Nanobody mutations at a strand surface of bacterial ribosomal protein uS17

The site on bacterial small ribosomal subunit protein uS17 consists mostly of strands, where valines and alanines alternate with polar and basic side chains. A binder must cover the nonpolar patches while satisfying the hydrogen-bonding groups between them. All structures and binding outcomes here are computer predictions, not measurements.

Target: MSSPDREISRSRPVEEQVKTTGNREFVGVVTSDKMSKTIVVQVSTKKLHPLYKKYVARSKKYKAHDEKNDAHIGDTVRIQECRPVSKDKCWRLIEIVARAK

Starting nanobody: QVQLVESGGGLVQPGGSLRLSCAASGFTMRISLVSWVRQAPGEGFEWVSSIQGIIIFDDGDSAKGRFTTSRDDAKNTLYLQMSNLQPEDTGVYYCATEQVDDDGDSKESWGQGTQVTVSS

Predicted starting complex, target first:
């Protein structure tokens, strides 16, 4: 009953979404690892709601390069903006923050 | 088909506690952004918290630290532990998820809500 609550309760919001040295970094969760060397990462951030004038969480998906096929669905990862690796891929995996398993 | 079913609401006295549950089917909660949202009688919706993976987002001012959001991945269920409840916490509590497709378009799915009533 209480064990799953401990895992989630220990988590902290990730506030930093922009690196001051030019290349943006995001933290998100892998939602797809079906493609070779490519992961889809869903990043959620607090954004000011235009009608309510309050911050709410919103999501966007990004394709990121994973050269070693290291990240898998459910993993929390950090991705960094880079020059396009392919048509739709201008992010790369730089860190696996937490594995799902 | 995405489904969300809230439960655990009820009538409590001020200072009481409740744990709300939101059982999900048709998607994996761990990889999705899942939220608690509430609506007081006669008012608009108020975002309470969200969770995705190990990351919790909340509006610390609205609940003043009295609410804790958690998730059980094995049960695919979201929880809201509410403590020291006050009359202003009265309302319908909804579980909602944002489904983002490959084109970047999003769709929200909502449960039917569970009533929380805090009265002296």
């Amino acid at each position: 009953m209480s064990s799953p609550d401990r895992e989630i309760s220990r988590s902290r919001p990730v506030e930093e979404q922009v690196k001051t040295t030019g290349n943006r970094e995001f933290v998100g969760v892998v939602t797809s690892d079906k493609m070779s060397k490519t992961i889809v990462v869903q990043v959620s951030t607090k954004k000011l709601h235009p009608l309510y004038k309050k911050y709410v969480a919103r999501s966007k998906k990004y394709k990121a390069h994973d050269e070693k096929n290291d990240a898998h669905i459910g993993d929390t990862v950090r991705i960094q903006e880079c020059r396009p690796v392919s048509k739709d891929k201008c992010w790369r995996l730089i860190e696996i923050v937490a594995r799902a398993k | 088909q995405v489904q969300l079913v809230e439960s655990g609401g009820g009538l409590v006295q001020p200072g009481g506690s409740l744990r709300l549950s939101c059982a999900a089917s048709g998607f994996t909660m761990r990889i999705s952004l899942v939220s608690w949202v509430r609506q007081a009688p006669g008012e608009g919706f108020e975002w309470v918290s969200s969770i995705q993976g190990i990351i919790i987002f909340d509006d610390g001012d609205s609940a003043k630290g009295r609410f804790t959001t958690s998730r059980d991945d094995a049960k695919n269920t979201l929880y809201l532990q509410m403590s020291n409840l006050q009359p202003e916490d009265t309302g319908v509590y909804y579980c909602a998820t944002e489904q983002v497709d490959d084109d970047g378009d999003s769709k929200e799915s909502w449960g039917q809500g569970t009533q929380v009533t805090v009265s002296s």

Numbering runs sequentially along each chain, without an antibody scheme. Residues belong to the nanobody unless labeled as the target's. Each design is built on and compared with the incumbent, the best design so far.

1. Q52N, in CDR2, increases predicted affinity. Both amides hydrogen-bond to target S44 and the target Q42 backbone. The shorter asparagine gives up packing on target V29 and Q42, but bonds to that glutamine's side chain and packs on target S44. I31 gains a backbone bond to target Q42 while leaving target V29, and E46 loses its salt bridge to target K54. The richer hydrogen bonding probably outweighs these losses, and N52 enters the incumbent.

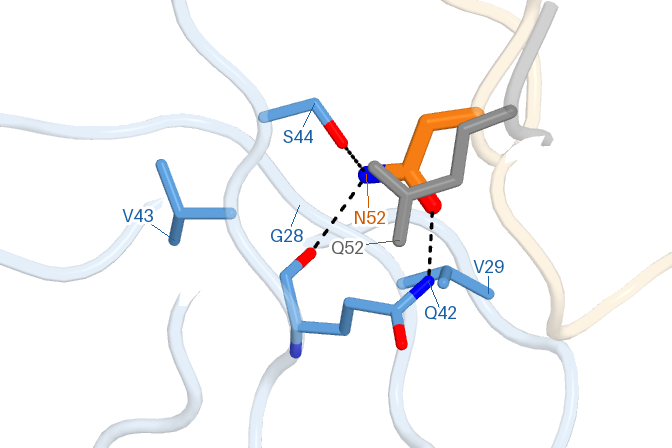
Q52N beside target V29, Q42 and S44, with the old side chain gray, the new one orange and target residues blue. Dashes in these pictures mark polar contacts in a single prediction; a bond that most other predictions lack is treated as absent in the text.

2. G104A, in CDR3, is computed to be unfavorable. Neither residue contacts the target steadily, and the E46 salt bridge returns, so the contacts do not explain the loss. G104 stays.

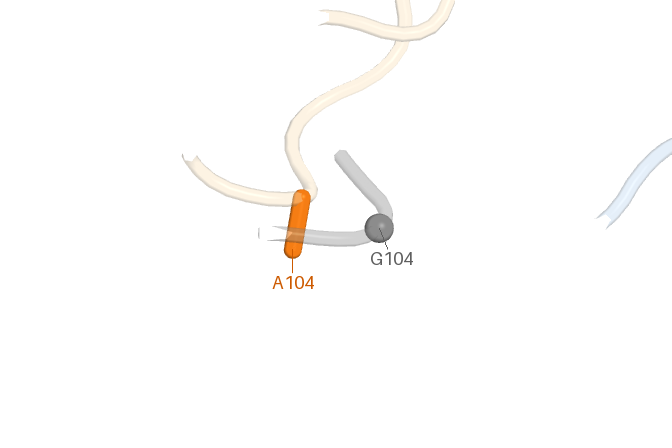
G104A, with the old binder laid onto the new pose and no target residue near enough to draw.

3. R30Y and I31M in CDR1, I54K in CDR2 and D101E in CDR3 are expected to reduce affinity sharply. No reliable binding geometry emerges. In the incumbent, R30, I31 and I54 cover target G74, A100, I73, T76 and A98. Disturbing this largely nonpolar patch may be costly, but no single mutation can be blamed.

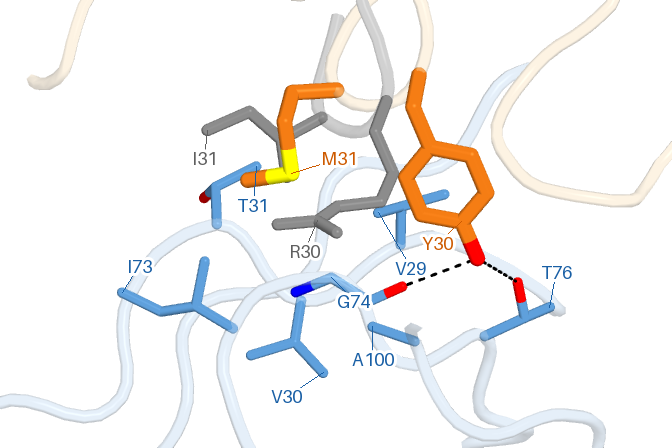
I31M and R30Y near target I73, G74 and A100.

4. D59E, in CDR2, leaves predicted affinity essentially unchanged. Aspartate only grazes target K46 and K54, and the longer glutamate finds no lasting partner. The E46 salt bridge reappears without evident benefit, and D59 is retained.

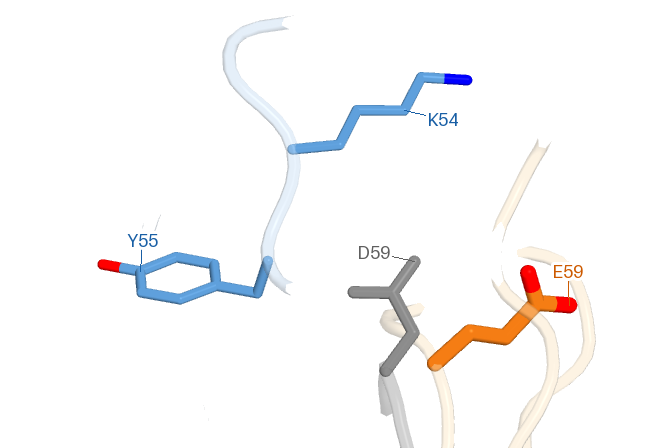
D59E with target K54 and Y55.

5. G53Y, I54Q and I55L in CDR2, with D103Y in CDR3, are computed to be strongly unfavorable. The placement of the nanobody becomes uncertain. G53 lies just beside target V29 and T76, so a tyrosine might crowd the neighboring isoleucines off target T76, A98 and V27, although these are mutated too.

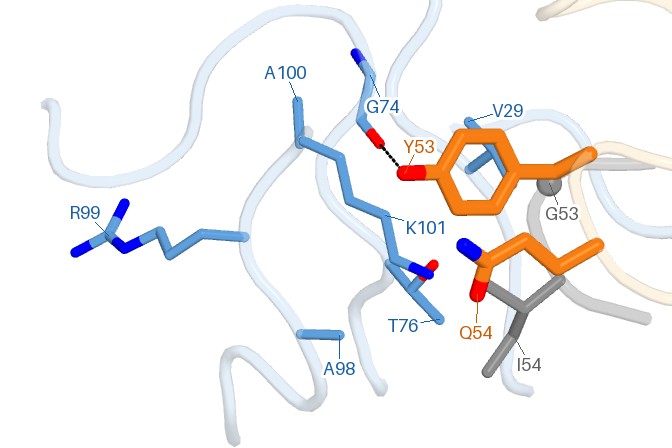
G53Y and I54Q near target V29, T76 and A98.

6. R30M is computed to be neutral. Methionine packs on target G74 and A100 just as arginine does, suggesting that a long, flexible chain matters more here than charge. The incumbent keeps R30.

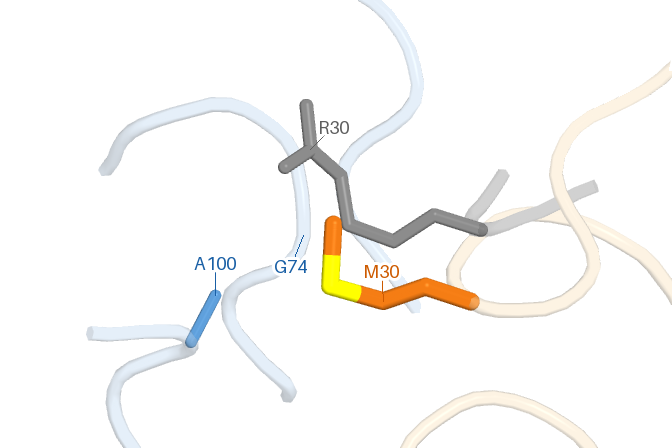
R30M beside target G74 and A100.

7. With R30S, I55S, D103F and G104F, predicted affinity decreases. The complex cannot be modelled with confidence. The serines remove hydrocarbon that covered target G74, A100 and V27, while the phenylalanines add bulk where there was no steady contact. Either change could contribute.

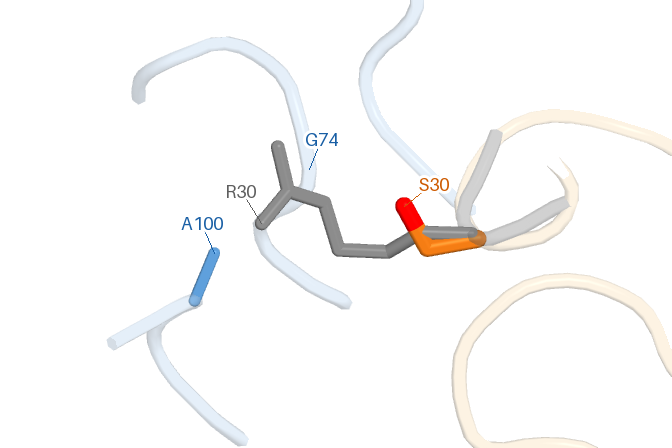
R30S near target G74 and A100, with the variant laid onto the earlier design's pose.

8. N52F is expected to reduce affinity. No dependable pose is found. A phenyl ring cannot replace the amide's hydrogen bonds to target Q42 and S44, and may be too large for the space.

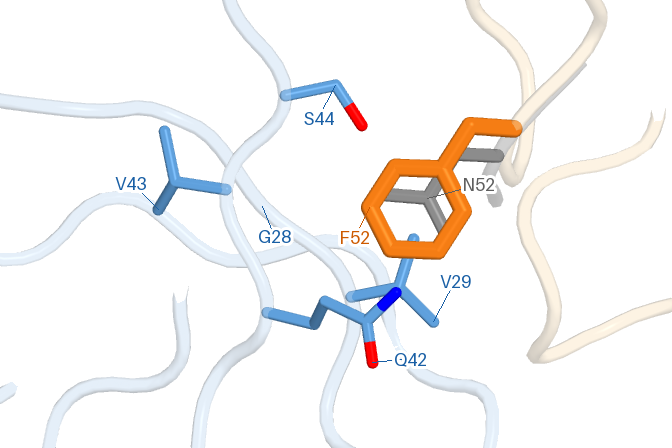
N52F among target V29, Q42, V43 and S44.

9. L33Q in CDR1, with I54Y, I55V and F57I in CDR2, is computed to be unfavorable. The nanobody shifts, and position 33 trades packing on target A57 and R58 for a hydrogen bond to target S44. Y54 preserves the contacts with target T76 and A98, and I57 still packs around target S44, but the shorter V55 scarcely reaches target V27. R30 leaves target G74 and bonds to the target I73 backbone. Lost packing at 33 and 55 is a plausible cause.

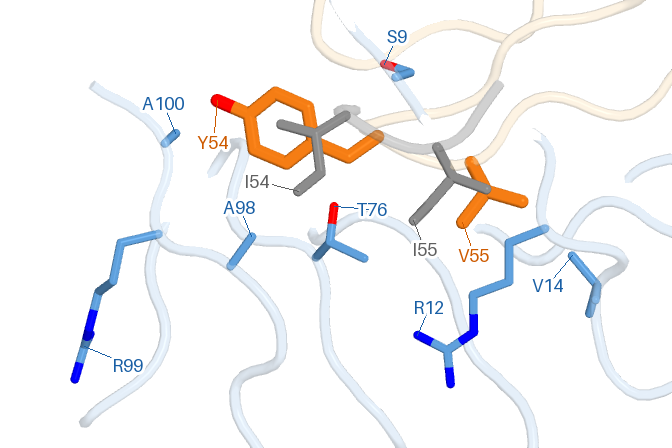
I54Y and I55V near target T76, A98 and A100.

10. N52L and F57W, with Q99E and K107S in CDR3, lower predicted affinity. The resulting pose is unreliable. Leucine removes the amide that bonds to target Q42 and S44, and tryptophan enlarges the ring lying on target S44 and T45. These are likelier causes than the CDR3 mutations, whose positions had no steady contact.

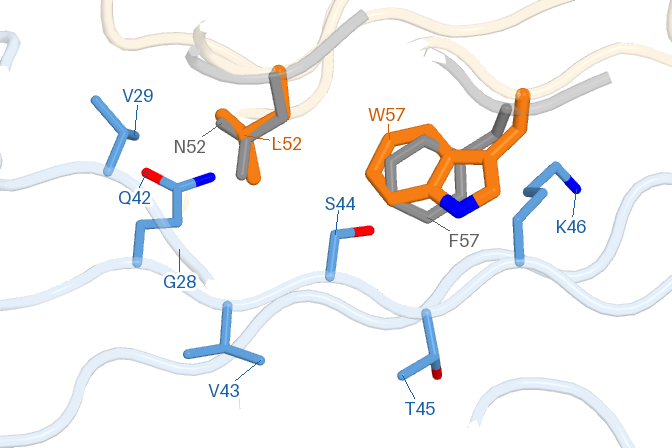
N52L and F57W along target Q42 to K46.

11. F57R is computed to be unfavorable. Phenylalanine packs on target S44 and T45, whereas arginine settles on nothing. L33 gains target S59, but N52 loses its bond to target S44, W47 leaves target Y55 and R30 leaves target G74. The ring appears to support the interface beyond its own contacts, and it stays.

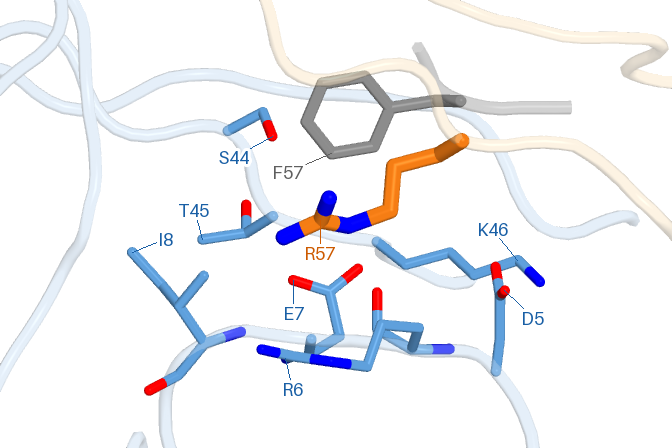
F57R near target S44, T45 and K46.

12. N52Q, with D101S, D103G and G104R in CDR3, is expected to reduce affinity. In a shifted pose, Q52 resumes its original contacts, and the backbone bonds from I31 to target Q42 and from I54 to target T76 disappear. None of the new CDR3 residues engages the target steadily. The result agrees with design 1, though the reversion is not isolated.

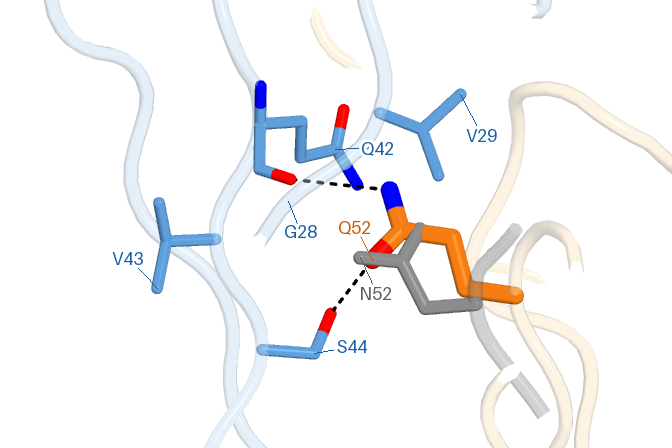
N52Q beside target V29, Q42 and S44.

13. For R30F, predicted affinity decreases. The ring touches target G74 but misses target A100, which both arginine and methionine reach. A rigid side chain seems less suited to spanning the two, so R30 remains.

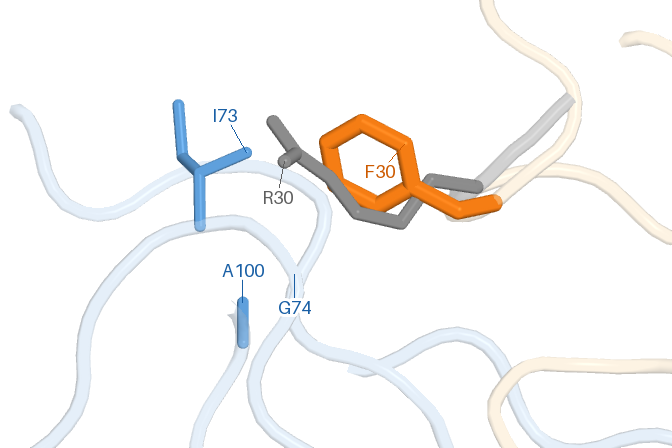
R30F with target I73, G74 and A100.

14. I54H and I56T in CDR2, with G104N and S106P in CDR3, are expected to enhance affinity. H54 keeps the backbone bond to target T76 and the packing on target T76 and A98, and adds a side-chain bond to that threonine. N104, unlike glycine, packs on target K60 and bonds to the target K61 backbone. I55 gains target T76, R30 loses target A100, and positions 56 and 106 remain without steady partners. The new hydrogen bonds may explain the gain, but credit cannot be divided. All four mutations join the incumbent.

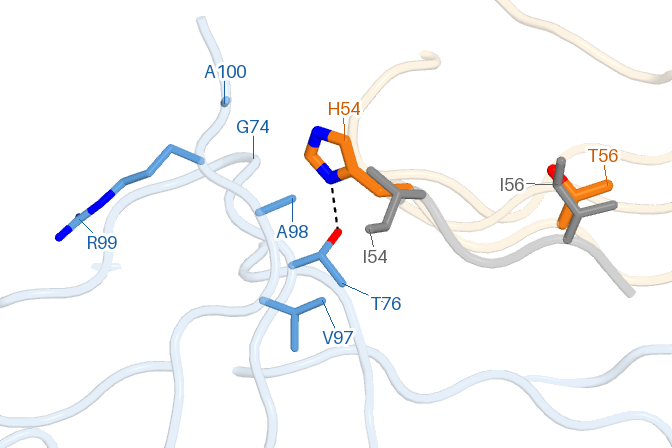
I54H and I56T near target T76 and A98.

15. D59Y is computed to be strongly favorable. Aspartate merely brushes target K46 and Y55, whereas tyrosine packs on target K46 and V56 and hydrogen-bonds to the target A57 backbone. The pose shifts: framework W47 leaves target K46, Y55 and A57 and joins F45 on target Y52, while F57 gains target K46. Tyrosine probably supplies both the surface and the hydrogen-bond donor that the two acids lack. Y59 is carried forward.

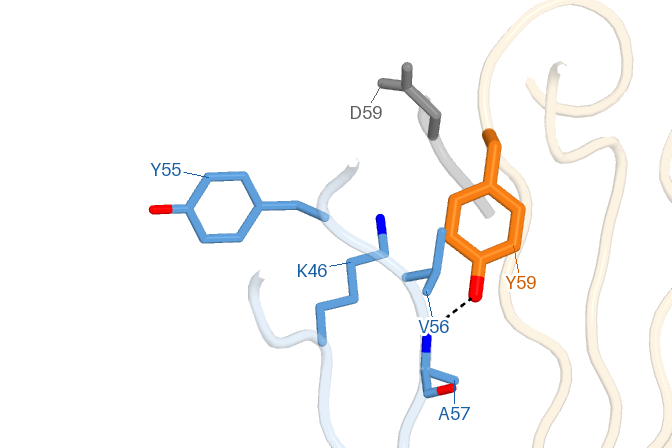
D59Y beside target K46, Y55, V56 and A57.

16. With N52L, T56I, F57Y and Y59D, all in CDR2, predicted affinity decreases sharply. The pose moves, and L52 packs on target V29, Q42 and V43 without asparagine's hydrogen bonds. I31 also loses its bond to target Q42. D59 forfeits tyrosine's contacts, and I56 has no steady partner. Y57 adds a bond to the target S44 backbone and the E46 salt bridge returns, but these evidently do not compensate. Designs 8 and 15 point to positions 52 and 59 as the likely causes.

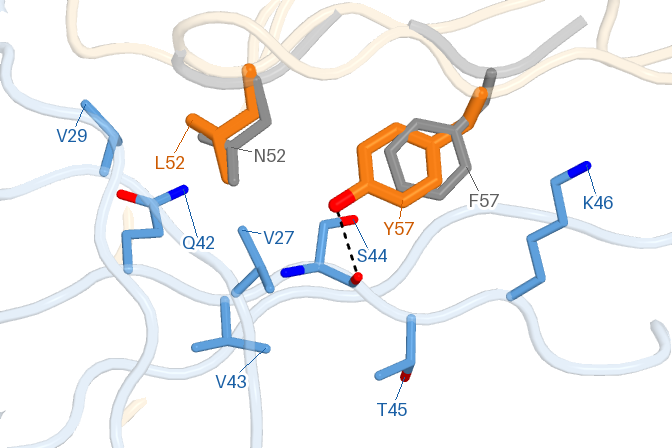
N52L and F57Y near target V29, Q42, S44 and K46.

The best design overall is design 15, carrying Q52N, I54H, I56T, D59Y, G104N and S106P. Its interface is modelled with confidence, and its predicted affinity is far above that of the starting nanobody.

Final nanobody: QVQLVESGGGLVQPGGSLRLSCAASGFTMRISLVSWVRQAPGEGFEWVSSINGHITFDYGDSAKGRFTTSRDDAKNTLYLQMSNLQPEDTGVYYCATEQVDDDNDPKESWGQGTQVTVSS

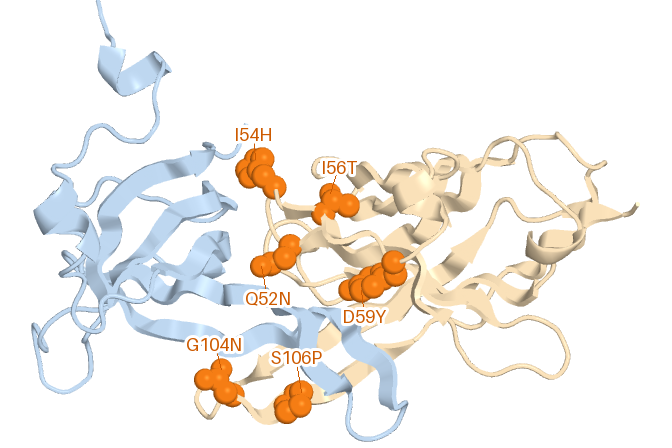
The final complex, with the target pale blue, the binder pale orange and side chains that differ from the start as orange spheres.

The predictions favor a CDR2 that combines hydrogen bonding with packing. The clearest preferences are a short amide at 52 for target Q42 and S44, phenylalanine over arginine at 57 against target S44 and K46, and tyrosine at 59 for target K46, V56 and the A57 backbone. H54 at target T76 and N104 at target K61 also fit, though they are supported only as part of a group.

Around this core, I31, L33 and I55 provide aliphatic packing, and position 30 accepts a long, flexible side chain. Framework F45, W47 and W110 gather on target Y52, while CDR3 E98 pairs with target R58 and V100 bonds to the target K61 backbone. The predictions argue against hydrophobic replacements at 52, phenylalanine at 30, acids at 59 and, without a clear structural reason, alanine at 104. Restoring the salt bridge from E46 to target K54 never coincides with a predicted gain.